Designing a minibinder against Cmr5

The target was Cmr5, a CRISPR type III-B/RAMP module-associated protein from Thermofilum sp.

Its sequence: MDPVRRAVEDFSKLQNLIAQGIESGILDEDMGQSFRARARSVLSMIEDVGLVPALSFCFARATKSTYNRVVSAWQKGWGAEAQRERGKKMIGKEEGGYAFYLFLVLSYLRELGILKKDPAQPVEALGELVDVQVLAAKLLTPYCIQLKKLAEAVYTREKPGGE

The starting design, an 81-residue minibinder: DFAAALVKFARLLESSSTRQAFSELLSFFSEGQLERFGRYLAQLTDEEAAARGRYFDEKAKNGELDPAFFRRENPFAEAIQ

Computed backbone of the complex, before any changes:
Amino acid sequence: MDPVRRAVEDFSKLQNLIAQGIESGILDEDMGQSFRARARSVLSMIEDVGLVPALSFCFARATKSTYNRVVSAWQKGWGAEAQRERGKKMIGKEEGGYAFYLFLVLSYLRELGILKKDPAQPVEALGELVDVQVLAAKLLTPYCIQLKKLAEAVYTREKPGGE
Amino acid sequence: DFAAALVKFARLLESSSTRQAFSELLSFFSEGQLERFGRYLAQLTDEEAAARGRYFDEKAKNGELDPAFFRRENPFAEAIQ
Repeated sequence: MDPVRRAVEDFSKLQNLIAQGIESGILDEDMGQSFRARARSVLSMIEDVGLVPALSFCFARATKSTYNRVVSAWQKGWGAEAQRERGKKMIGKEEGGYAFYLFLVLSYLRELGILKKDPAQPVEALGELVDVQVLAAKLLTPYCIQLKKLAEAVYTREKPGGE
Repeated sequence: DFAAALVKFARLLESSSTRQAFSELLSFFSEGQLERFGRYLAQLTDEEAAARGRYFDEKAKNGELDPAFFRRENPFAEAIQ
């Protein structure tokens, strides 16, 4: 598995999905900036506190509801969301940024064969990683570095005070 | 495929602490060493892999599976280097 090639492919899909979600009114207009912030901060957190604690934090910040919506959109696009848009809240930039990042990372670990659990079930996936999280983080790092570089190149930083 | 082999082998080890210690030891390997060791592990039969797992389990029980382990002994030197 080439982590750089996979990161480029995933980021290209992410860009399209974010643009479509913003256009449809489902995603906060600053979602790309939020993903950039998460790609920068979560990699540092993994280094500081370890893989499983860092990804657990991502899930807590994303919330289960937002995470499930992001996973569904990744798999099926925003079509179903657009049809049921009435009455549903827009996905906030913070929650969405953590959700997209967490899903991409778990999906990559599954693609490597490190993770057998479905990335859509993040608590079970995190449980599977506990005993091998140091090795998994080492194998994950080139992918995350490439995502960070792409996000920094494509999205601007969040505006001061506007959060 | 070599990443999966490394993790699959780590999961053969009998205790959480042994699996974590092994994971930490491998984190010091270069990417090339990880690839070579993973390919070595992937080629083992189930019986051979279990024997290698028992080796690491025994080292862990004797308190010998510590961060300096591979500097003191490296039974896999030919596979890794």

The site combined helical target residues, including L112, E128, V134, L135, K138 and L139, with the loop residues G113, I114, K116, D131 and V132. The binder's first helix lay by I114 and E128, its second ran past D131 and L135, and its third reached K138. All structures here were computed, so every effect on binding is a prediction and none a measurement. Each mutant was built on the running best and compared with it, and every change names a binder residue.

With R11E+S23N, the modelled interaction got weaker. R11, on the first helix, had formed a salt bridge with target E128 and hydrogen bonds to the backbone of I114 and E128. Glutamate gave these up and paired with target K116. N23 reached more target backbone than serine had, but that apparently did not compensate, and the starting design stayed.

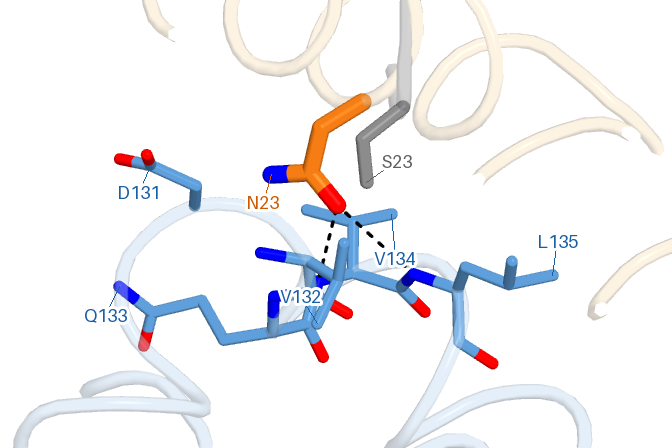
S23N near target D131, V134 and L135, with the old side chain gray, the new one orange and the target's residues blue. Only one of the repeated predictions is pictured each time, with dashes for its possible hydrogen bonds; some don't hold up in repeat predictions, and the text doesn't count them.

V7I+R11Y+R19A made the modelled interaction much weaker. V7 had rested against target I114 and V132, while R11 and R19 had paired with E128 and D131. The mutant could not be placed reliably, so its contacts are unknown, though losing the arginines' charge is a plausible cause.

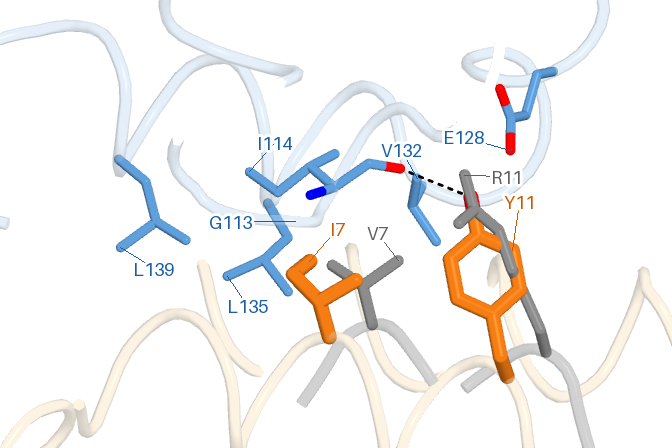
R11Y and V7I with target I114, E128 and V132.

For A10S+Q20N, the modelled interaction was also far weaker, with no dependable binding geometry. A10 had only grazed target V132, whereas Q20, on the second helix, had hydrogen bonded to D131. The shorter asparagine may have fallen short, or serine may have unsettled the first helix.

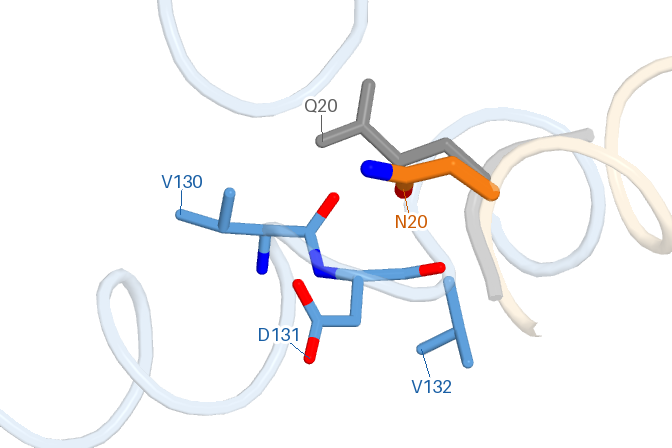
Q20N beside target V130, D131 and V132.

D1S+Q20R+E31M strengthened the modelled interaction and became the running best. Where D1 had made no lasting contact, S1 hydrogen bonded to the backbone of target L112. R20 traded glutamine's hydrogen bonds for a salt bridge with D131, putting another positive charge by that acid. M31, on the third helix, lay against target K138, whose long side chain offers nonpolar surface, while E31 had merely brushed P142. Any of these could have contributed.

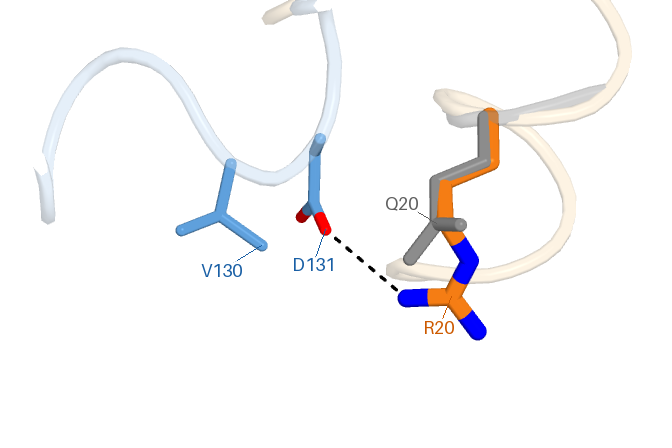
Q20R beside target V130 and D131.

After R19Y+L26V+F29Y, the modelled interaction weakened sharply, leaving no trustworthy arrangement to inspect. Tyrosine could not supply R19's salt bridge to target D131, and valine has less reach than L26, which had covered L135. F29 had bonded to target K138 through its backbone. Which change mattered most was unclear.

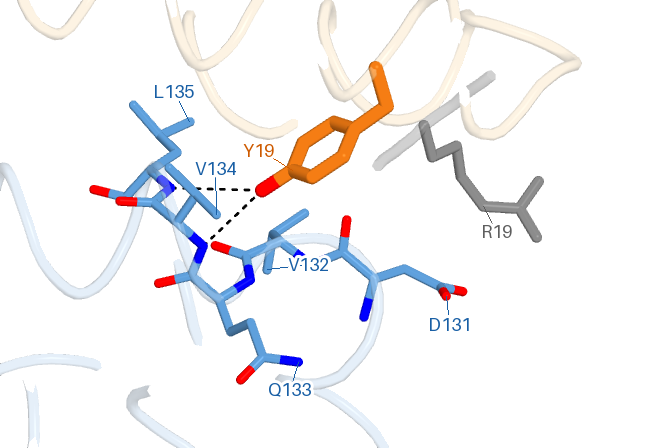
R19Y with target D131, V132 and V134.

A4V+V7I gave a weaker modelled interaction. I7 spread from target I114 onto V132, L135 and L139, but V4 hardly met G113, where alanine had fitted closely. Binder S1 and A3 also lost their hold on target L112. The added bulk may have lifted the start of the helix away.

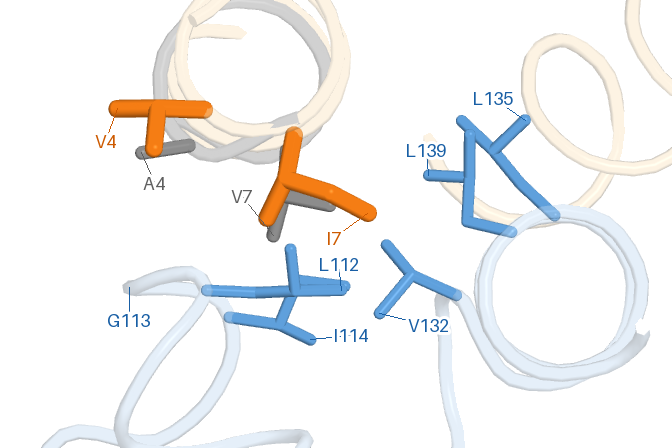
V7I and A4V with target L112, G113, I114 and L135.

The modelled interaction got stronger with F29L+K59L, which was carried forward. Loop residue 29 kept its backbone hydrogen bond to target K138, and residue 59, on the fourth helix, had no steady contact before or after. Binder M31 now also touched target L139, but the contacts explain little of the gain.

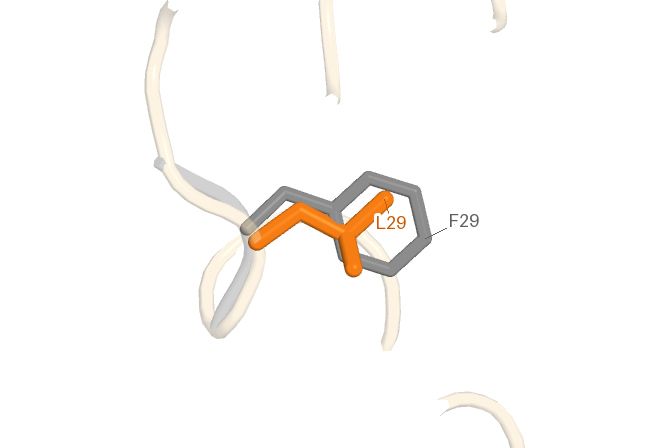
F29L, with no target residue near enough to draw.

R11N+S16A left the modelled interaction much weaker. N11 lost the arginine's hold on target I114 and E128, probably because it is short and uncharged. On the second helix, A16 lacked the hydroxyl with which serine had bonded to D131. Polar links to both acids thus disappeared together.

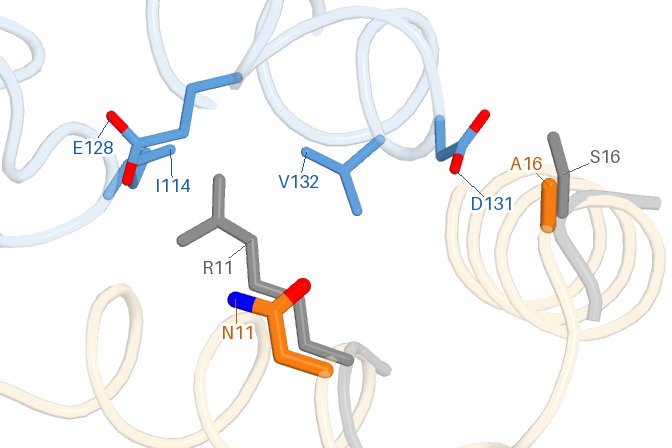
R11N and S16A with target I114, E128 and D131.

With E24S+L25K+D57L, the modelled interaction became far weaker. E24 had leaned on target V134, which the smaller serine scarcely reached. Positions 25 and 57 made no steady target contact in either form, but binder S23 lost a bond to the backbone of V132 and L34 left L135. A disturbance of the binder's own fold is possible.

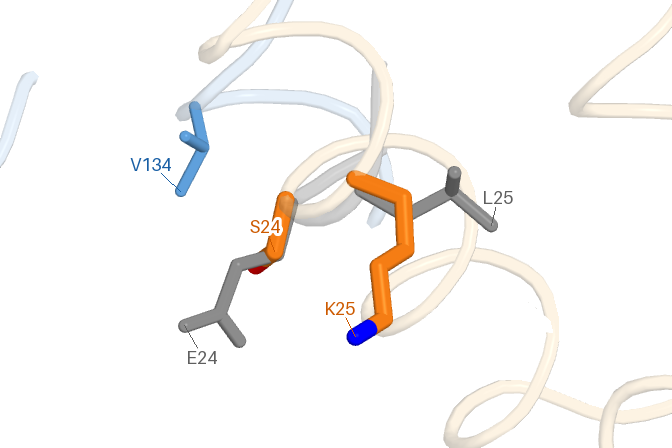
E24S and L25K, shown with target V134.

F2V+V7W greatly weakened the modelled interaction. F2 had touched target L139, and valine no longer did. W7 covered a broad patch including I114, L135 and L139, yet binder S1 and A4 lost their contacts, and R11 lost its bond to the E128 backbone and came near the like-charged target K116. The large ring probably displaced the helix.

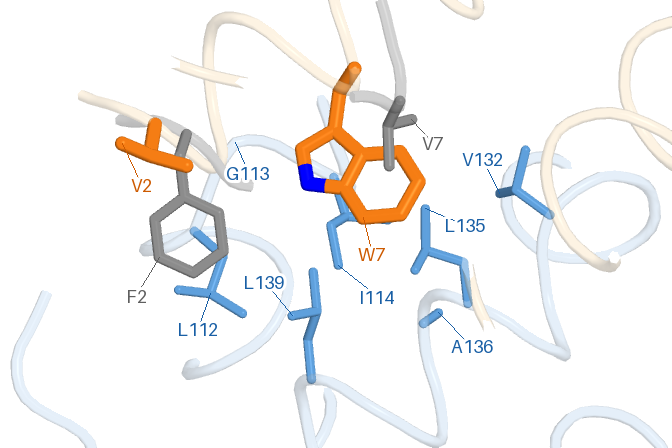
V7W and F2V with target I114, L135 and L139.

K8N+A49R produced a stronger modelled interaction and took over as the running best. K8 had made no steady contact, and N8 only skimmed target G113 and K116, while position 49 engaged the target in neither form. Binder V7 gained contact with L135. Removing a positive charge near K116 may have helped, though the contacts do not settle it.

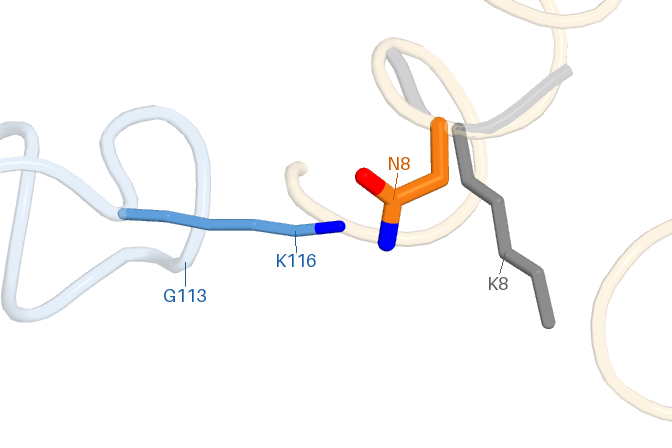
K8N near target G113 and K116.

R11L+R19L made the modelled interaction far weaker, and no reliable complex emerged. Leucine keeps some of arginine's nonpolar bulk but offers neither charge nor side-chain hydrogen bonds. That suggests target E128 and D131 needed more than something to lean against.

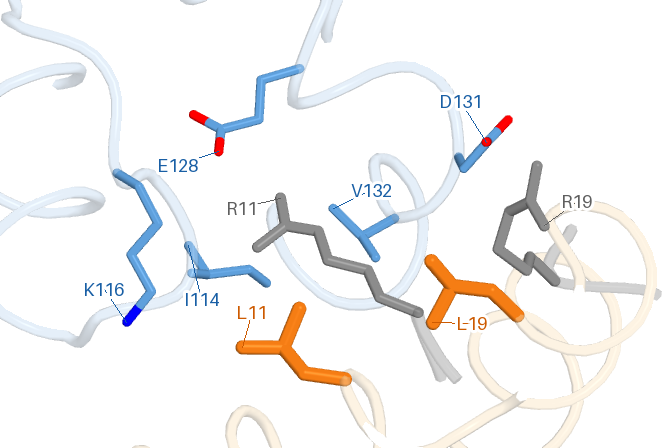
R11L and R19L with target E128 and D131.

Under A4Q+E24Y, the modelled interaction weakened. Q4 still met target G113 as alanine had, but Y24, despite its size, made only glancing contact with V134 where glutamate had sat against it. Binder R11 packed less against E128, and R20 lost a backbone hydrogen bond to D131 that it made in the running best.

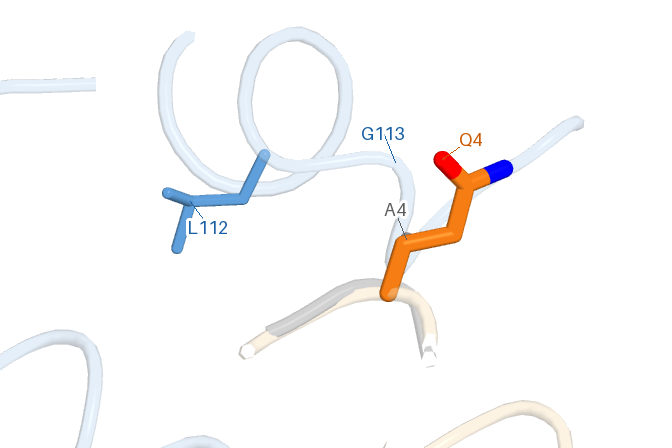
A4Q beside target L112 and G113.

F2W+A3K likewise gave a weaker modelled interaction. W2 retained the contact with target L139. A3 had nestled among L112, I114 and L139, and lysine lost I114 while gaining a hydrogen bond to target Y108. Binder M31 and L34 also slipped off L139 and L135, respectively. A long, charged side chain may fit this nonpolar patch poorly.

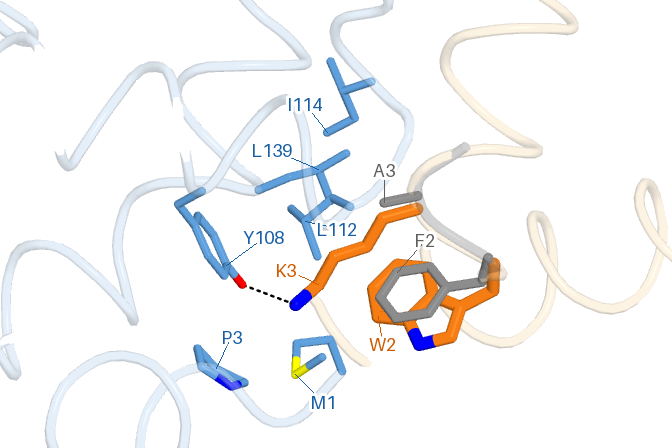
A3K and F2W with target Y108, L112, I114 and L139.

G32E+A42E left the modelled interaction essentially unchanged and was not kept. Both positions lie on the third helix, and neither held the target before or after. Binder R11 did lose its packing and salt bridge with target E128, though its backbone-directed hydrogen bonds remained, hinting that those bonds carry part of its value.

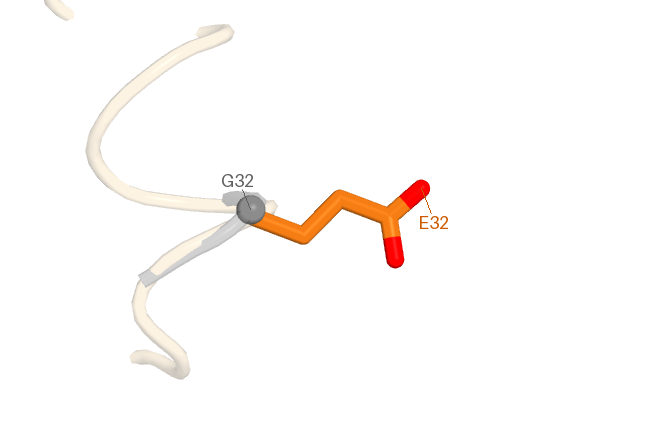
G32E, with no target residue close enough to show.

The modelled interaction was much weaker with R11A+L29F. Alanine kept none of R11's links to target I114 and E128, and binder A3 and V7 shed nonpolar contacts too. The restored F29 bonded to K138 through its backbone just as leucine had. Losing the arginine seems the likelier cause, although it was not tested alone.

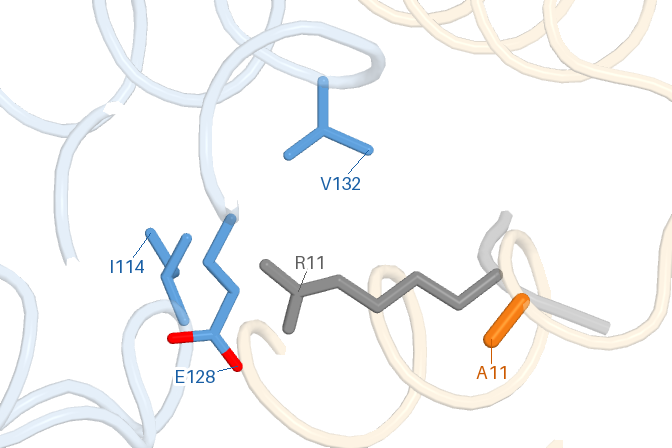
R11A with target I114, E128 and V132.

R20Q+R52A weakened the modelled interaction. Q20 still hydrogen bonded to target D131 but lacked the arginine's salt bridge and backbone-to-backbone bond, while position 52 had no steady contact either way. Together with the earlier gain that included Q20R, this points to a preference for positive charge here.

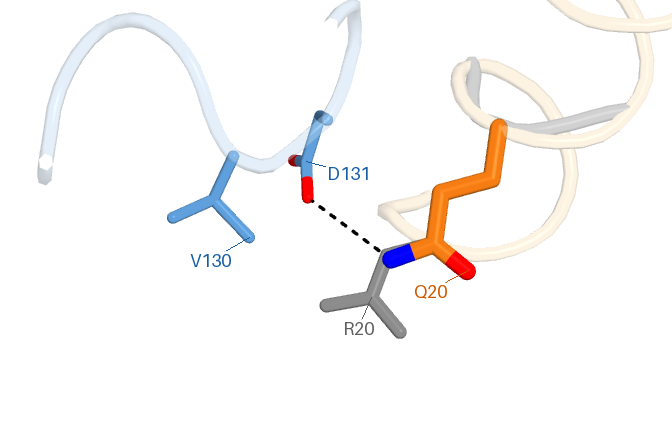
R20Q beside target V130 and D131.

The best design overall therefore carried D1S+K8N+Q20R+F29L+E31M+A49R+K59L. Its modelled interaction was much stronger than the starting design's, and its interface was predicted with confidence.

Its sequence: SFAAALVNFARLLESSSTRRAFSELLSFLSMGQLERFGRYLAQLTDEERAARGRYFDELAKNGELDPAFFRRENPFAEAIQ

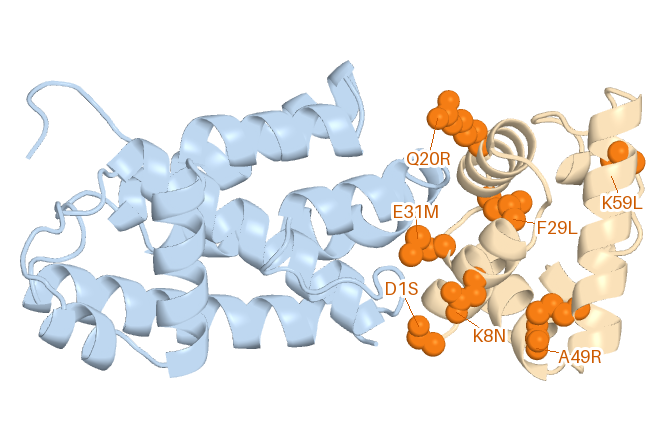
The whole final complex, with the target pale blue, the binder pale orange and the side chains that differ from the start as orange spheres.

What did this target want? The changes always came in groups, so lessons about single positions are inferences. The predictions favored arginine at binder position 11, reaching target E128 and the backbone of I114, and arginines at 19 and 20 around D131, supported by the hydroxyl of S16. Every mutant that replaced one of these arginines fared worse.

They also favored compact side chains at A3, A4 and V7 against the target patch around L112, G113 and I114, with S1 bonding to its backbone. Binder F2, L26, M31 and L34 supplied larger nonpolar groups along target L135, K138 and L139. E24 covered V134, S23 bonded to target backbone, and the backbone of residues 27 and 29 held K138. The things to avoid, on these predictions, were stripping positive charge from beside the target's acids and crowding the start of the first helix, where extra contacts from a bigger side chain came with losses among its neighbours.